# Mutating a nanobody against a helix-turn-helix protein

The target is a helix-turn-helix protein from *Serinibacter salmoneus*.

Target sequence: MSVDMDRMTGAELRARRHRLGVQGPWMADRLGVRQDTYRRWESGRDPIPVRVRDEVAAVEDITDQWVETVREWIEDTGQSAPWDPLPHAQPDMVAQPQWWLQVVLRAIED

Starting nanobody, numbered sequentially along the chain: QVQLQESGGGLVQAGGSLRLSCAASGSLSRGNFMGWYRQAPGKQREFVAISFSRSKVYAGSVKGRFTISRDNAKNTVYLQMNSLEPEDTAVYYCNVYDEGRDYWGQGTQVTVSA

Computed backbone of the complex, before any changes:
Amino acid sequence: MSVDMDRMTGAELRARRHRLGVQGPWMADRLGVRQDTYRRWESGRDPIPVRVRDEVAAVEDITDQWVETVREWIEDTGQSAPWDPLPHAQPDMVAQPQWWLQVVLRAIED
Amino acid sequence: QVQLQESGGGLVQAGGSLRLSCAASGSLSRGNFMGWYRQAPGKQREFVAISFSRSKVYAGSVKGRFTISRDNAKNTVYLQMNSLEPEDTAVYYCNVYDEGRDYWGQGTQVTVSA
Repeated sequence: MSVDMDRMTGAELRARRHRLGVQGPWMADRLGVRQDTYRRWESGRDPIPVRVRDEVAAVEDITDQWVETVREWIEDTGQSAPWDPLPHAQPDMVAQPQWWLQVVLRAIED
Repeated sequence: QVQLQESGGGLVQAGGSLRLSCAASGSLSRGNFMGWYRQAPGKQREFVAISFSRSKVYAGSVKGRFTISRDNAKNTVYLQMNSLEPEDTAVYYCNVYDEGRDYWGQGTQVTVSA
């Protein structure tokens, strides 16, 4: 039961990447692998190393920190949701087309 | 126009601690962010930590070892760096982001010897 329990499926990896709003090439680079290796992981052609779950979780943790930061920013300043990126917190992630939009959407959902 | 003055860098042995300070002169809006970046020789400047009010965001490599804090009355941001490693050696830059503008300090050298 414990063997391979923590391996992500390709479908889970793809779903979590889409929830983050980052592109496949960006995630491949962040995980330290070639783009073709990454594509084979997402498609289910190759098994995903156990370590990848923690590495994806680290990206999600930074994103969660920004979600909370945006919530407080809206509360403290009284301004409308900051659809344009606020700061240089994660310069490589801010360049991803949907990442900041996902941060803002999550911050305002409550 | 905002100007920044960093202080507190220096030489420390691995496992040691340093506290960086950065004072901002000039007016800042309520929506300002204050933070820290670093640049090691031959590498690109990288994010370390940023603070807004009570909220803080850390790079994964420093989370748990570094603590950002601010004194709003003095417009000053601090970086408490504990459990320093040789890989933390860099010039540390204070950053303020306010109303669409970035302001940068001149940097302070932190050197961590093995």

All structures here are predicted, and every binding outcome is computed from them rather than measured.

## Phe33 to Trp

The nanobody's Phe33, in CDR1, rests against the target's Trp66, Thr69, Trp73 and Leu86. With Trp in its place, computed binding is about the same, so the starting design remains the running best.

The larger ring reaches the target's Pro87 but leaves Trp73, an exchange that may roughly cancel out.

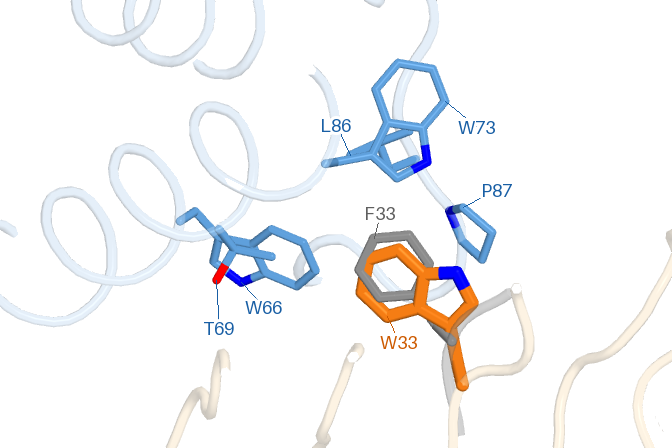
Phe33 to Trp beside the target's Trp66, Thr69, Trp73, Leu86 and Pro87, with the old side chain gray, the new one orange and target residues blue. Throughout, dashed lines are the polar contacts of just the one model drawn; a bond that most other predictions lack is treated as absent in the text.

## Gly31 to Ala, Phe33 to Trp, Ile50 to Val and Tyr58 to Ile

This variant combines Trp33 with changes at Gly31, whose backbone hydrogen bonds to the target's Trp73, and at two CDR2 positions. Ile50 contacts the target's Trp66, and the backbone of Tyr58 hydrogen bonds to its Gln65. Computed binding goes up, and all four mutations enter the running best.

Trp33 now reaches the target's Pro87 while keeping Trp73, and Val50 adds His88. Ile58 preserves the backbone bond, whereas Ala31 loses its own. The smaller Val may make room for the larger Trp, but no single mutation can be credited.

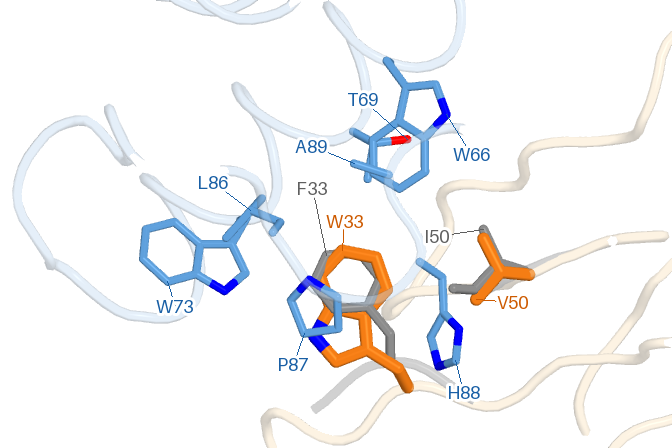
Phe33 to Trp and Ile50 to Val, with target residues including Trp66, Trp73, Pro87 and His88.

## Asp102 to Tyr

In the running best, Asp102 of CDR3 only grazes the target's His88. Tyr is expected to help, and it is carried forward.

The new residue lies against the target's Pro87 and His88 and hydrogen bonds to the His88 backbone. An aromatic ring with a hydroxyl probably suits this loop by covering its rings while also offering a polar partner.

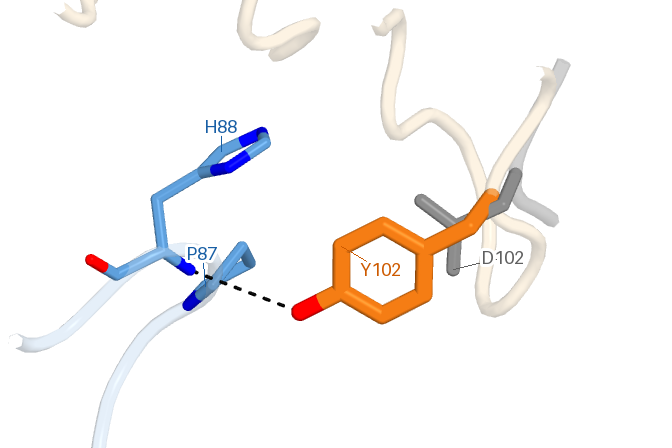
Asp102 to Tyr, next to the target's Pro87 and His88.

## Phe52 to His

Phe52 in CDR2 sits against the target's Trp73 and Asp76. When it becomes His, computed binding goes up, making this variant the running best.

His52 itself hardly meets the target. Elsewhere in the nanobody, Arg54 gains salt bridges to the target's Glu75 and Asp76, and Tyr37 reaches its Pro91, although Ser53 loses its hydrogen bonds and Trp33 leaves the target's Trp73. The benefit seems indirect: a smaller, more polar ring may let CDR2 settle differently against this acidic stretch of helix.

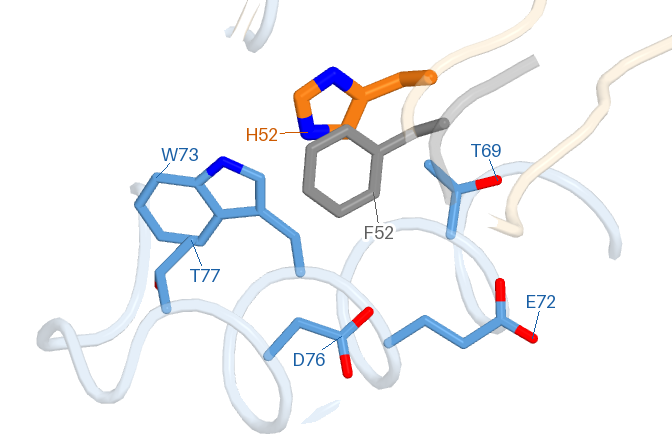
Phe52 to His, with the target's Glu72, Trp73 and Asp76 among the residues drawn.

## Val57 to Ser

Val57 in CDR2 nestles among the target's Ile62, Gln65 and Trp66. Ser sends computed binding sharply down, and Val stays.

The prediction cannot place this variant reliably, so there are no new contacts to interpret. A small hydroxyl side chain is probably a poor substitute for branched hydrocarbon on this largely nonpolar patch.

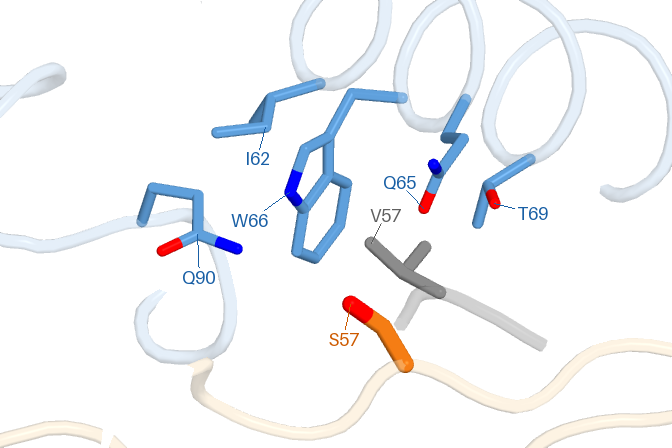
Val57 to Ser, near the target's Ile62, Gln65 and Trp66.

## Ala31 to Gly, Trp33 to Phe, Val50 to Ile and His52 to Phe

These mutations restore starting residues. Ala31 has no consistent partner, and His52 only brushes the target's Trp73. Trp33 spans the target's Trp66, Thr69 and the Leu86 to His88 loop, while Val50 meets Trp66 and His88. The combination is expected to hurt badly and is dropped.

Phe52 and Ser53 regain contacts with the target's Glu72 and Asp76. However, Phe33 trades the target's Thr69 for Trp73, Arg54 loses Glu75, and Tyr37 loses Pro91. Recovering old contacts apparently does not make up for disturbing the newer arrangement.

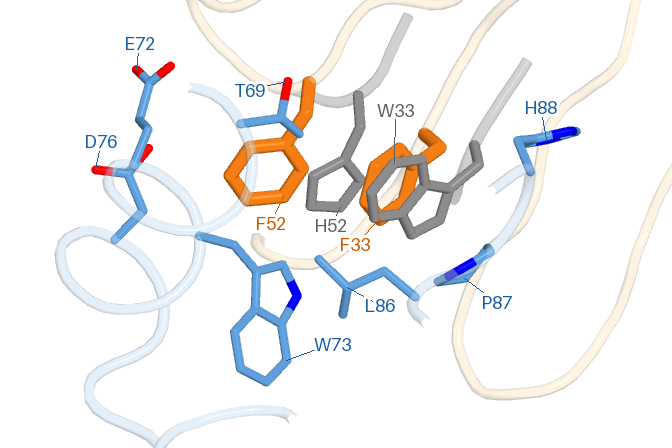
Trp33 to Phe and His52 to Phe, with target residues including Thr69, Glu72, Trp73 and Asp76.

## Trp33 to Phe, His52 to Phe, Ile58 to Tyr and Tyr102 to Asp

The same two Phe residues return, now alongside reversions of Ile58, whose backbone bonds to the target's Gln65, and Tyr102, which holds its His88. Computed binding falls a long way, leaving the running best unchanged.

Tyr58 lacks the backbone bond, Asp102 finds no lasting partner, and Arg54 swaps its salt bridge with the target's Asp76 for one with Glu72. Undoing His52 and Tyr102, each favorable when introduced alone, probably contributes to the loss.

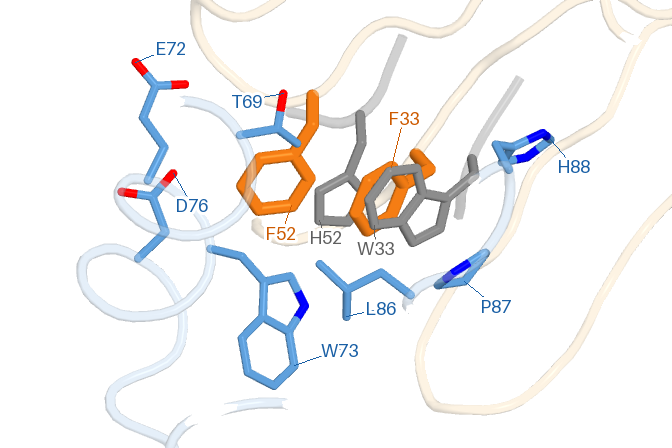
Trp33 to Phe and His52 to Phe, shown with the target's Thr69, Trp73, Asp76 and Leu86 to His88.

## Ser55 to Ile

Ser55 in CDR2 touches the target's Thr69 and hydrogen bonds to its Glu72. Ile is expected to hurt greatly, so Ser is kept.

Ile55 contacts both target residues, but its side chain cannot hydrogen bond. Placing bulky hydrocarbon beside a carboxylate, where a hydroxyl used to be, is the likely cost.

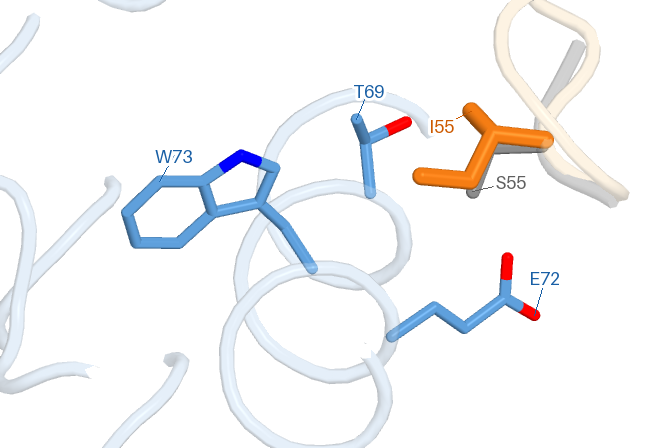
Ser55 to Ile, beside the target's Thr69, Glu72 and Trp73.

## Trp33 to Phe, Val50 to Asn, Ser55 to Gly and Tyr97 to Phe

Trp33 and Val50 both contact the target's Trp66 and His88, Ser55 bonds to its Glu72, and Tyr97 in CDR3 leans on its Pro87. With all four replaced, computed binding drops steeply and the variant is discarded.

No dependable binding mode emerges. Asn brings polarity to a nonpolar contact and Gly removes a hydroxyl, so either could be costly, but their effects cannot be separated from the others.

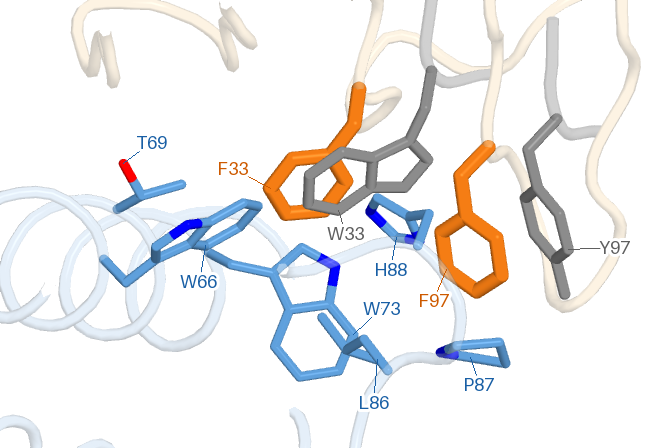
Trp33 to Phe and Tyr97 to Phe, with target residues including Trp66, Leu86, Pro87 and His88.

## Val57 to Gln

Here Val57, which meets the target's Ile62, Gln65 and Trp66, becomes a longer residue with an amide. Computed binding goes far down, and the running best keeps Val.

The complex is too uncertain to inspect. Ser and Gln differ in size but are both polar, which suggests that the site prefers hydrocarbon.

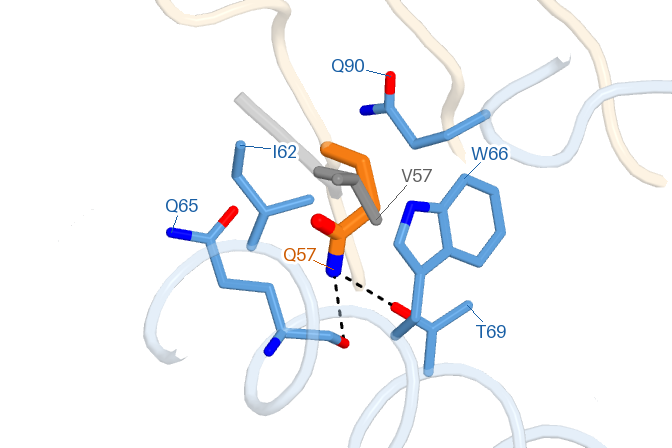
Val57 to Gln, near the target's Ile62, Gln65 and Trp66.

## Arg54 to Asn, Ser55 to Asn, Ala59 to Leu and Asn95 to Ser

Arg54 forms salt bridges with the target's Glu75 and Asp76, and Ser55 bonds to its Glu72. Ala59 skims the target's Ile62, while Asn95 in CDR3 hydrogen bonds to its His88. Together the mutations are expected to hurt severely, and none is retained.

Asn54 has no stable partner, and Asn55 touches the target's Glu72 without bonding to it. Ser95 loses the bond to His88, and Leu59 adds no real contact. Losing polar interactions on both the helix and the loop plausibly explains the result.

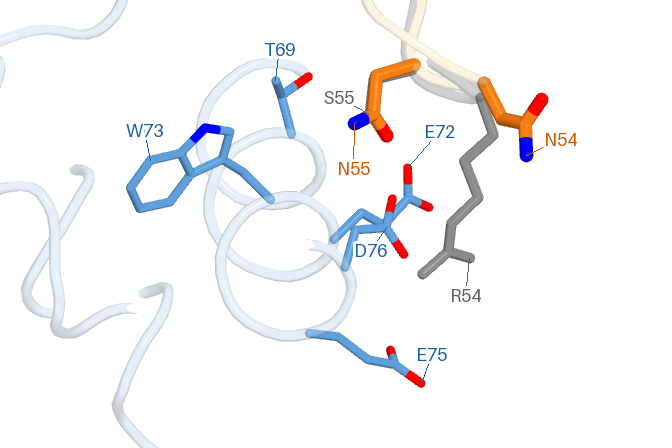
Arg54 to Asn and Ser55 to Asn, with target residues including Glu72, Glu75 and Asp76.

## His52 to Met, Ser55 to His, Ala59 to Met and Asn95 to Tyr

His52 and Ala59 make only glancing contact, while Ser55 and Asn95 hydrogen bond to the target's Glu72 and His88, respectively. A large fall in computed binding follows, so the running best stands.

The nanobody's placement is now unreliable. Larger side chains at 55, 59 and 95 may crowd the interface, though there are no contacts to confirm this.

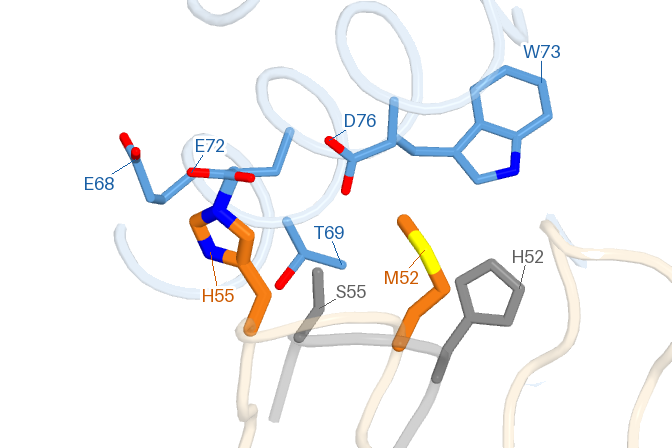
His52 to Met and Ser55 to His, with target residues including Thr69, Glu72 and Trp73.

## Tyr97 to Phe

This mutation removes the hydroxyl from Tyr97, which rests on the target's Pro87. Computed binding is essentially unchanged, and the running best retains Tyr.

Phe97 makes the same contact, so the ring appears to be what matters. This mutation is therefore an unlikely cause of the loss in the earlier combination containing it.

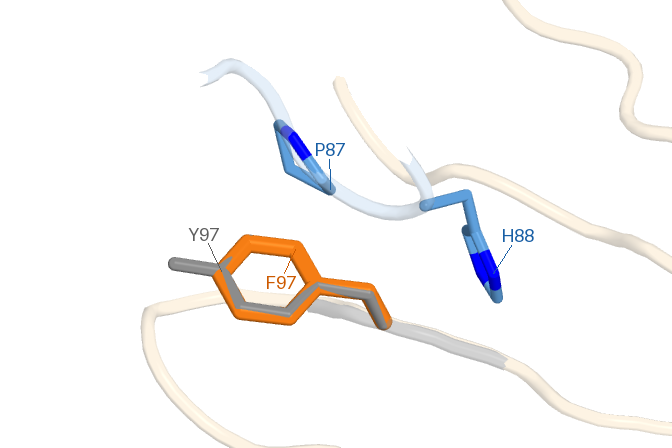
Tyr97 to Phe, next to the target's Pro87 and His88.

## Val57 to Ala

Ala shortens Val57, the partner of the target's Ile62, Gln65 and Trp66, without adding polarity. It is expected to hurt a great deal and is not adopted.

The modelled complex is again uncertain. Taken with Ser and Gln, this suggests that the site needs both nonpolar character and enough bulk to fill it.

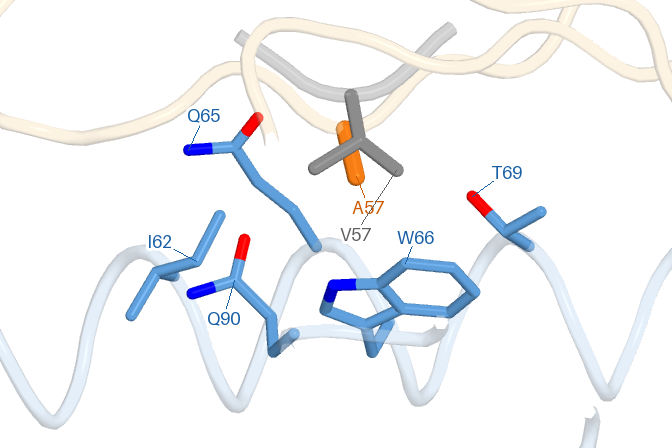
Val57 to Ala, near the target's Ile62, Gln65 and Trp66.

## Ser55 to Arg, Val57 to Pro, Ile58 to Pro and Ala59 to Val

This stretch of CDR2 meets the target's Glu72 through Ser55, Trp66 and its neighbors through Val57, Gln65 through the Ile58 backbone, and Ile62 faintly through Ala59. Computed binding plunges, and the variant is set aside.

No trustworthy complex is predicted. Proline lacks a backbone NH and restricts the chain, so two in succession may distort this segment. Positions 55 and 57 have also each proved sensitive alone.

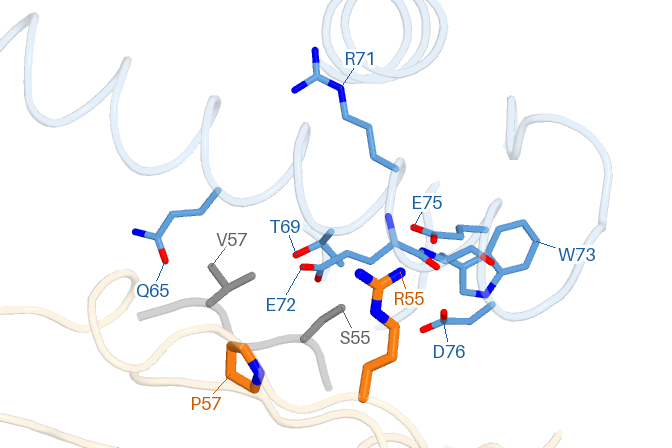
Ser55 to Arg and Val57 to Pro, laid onto the earlier design's pose, with target residues including Gln65, Thr69 and Glu72.

## Val50 to Ile, Ser55 to Thr, Tyr97 to Phe and Tyr102 to Lys

Val50 contacts the target's Trp66 and His88, Ser55 bonds to its Glu72, and Tyr97 and Tyr102 cover its Pro87 and His88. Computed binding goes down heavily, and the running best is left as it is.

The prediction gives no reliable placement. Phe97 is neutral alone, so suspicion falls on the other mutations. Lys removes the ring at 102, and Thr keeps a hydroxyl at 55 but adds a methyl that may not fit.

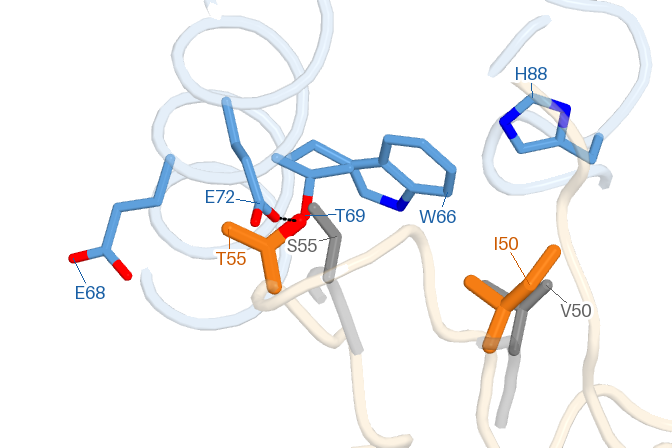
Val50 to Ile and Ser55 to Thr, with target residues including Trp66, Thr69, Glu72 and His88.

## What the target wants from a binder

The best design overall carries Gly31 to Ala, Phe33 to Trp, Ile50 to Val, Phe52 to His, Tyr58 to Ile and Asp102 to Tyr. Its computed binding is far above that of the start, and its interface is confidently predicted.

Final sequence: QVQLQESGGGLVQAGGSLRLSCAASGSLSRANWMGWYRQAPGKQREFVAVSHSRSKVIAGSVKGRFTISRDNAKNTVYLQMNSLEPEDTAVYYCNVYDEGRYYWGQGTQVTVSA

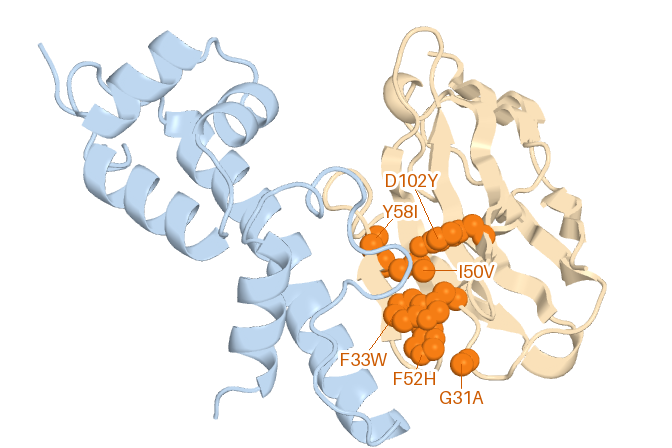
The final complex, with the target pale blue, the nanobody pale orange and side chains that differ from the start as orange spheres.

The predictions favor nonpolar side chains around the target's Trp66, supplied by the nanobody's Trp33, Val50 and especially Val57. Along the target's Pro87 to Pro91 loop they favor aromatic rings: Tyr102, and either Tyr or Phe at 97. The nanobody's Tyr37, Phe47 and Asn95 also meet this loop, though none is tested alone.

At the target's acidic Glu72, Glu75 and Asp76, the favored arrangement is a small hydrogen-bonding Ser55, a positive Arg54, and His rather than Phe at 52. The Ile58 backbone bond to the target's Gln65 and the Lys63 salt bridge to its Asp61 complete the modelled interface.

The predictions argue most clearly against shrinking Val57, making it polar, or putting bulky hydrocarbon at 55. Every other replacement of Ser55, like the prolines in CDR2 and the removal of Arg54, is also expected to hurt, but that evidence comes only from combined mutations.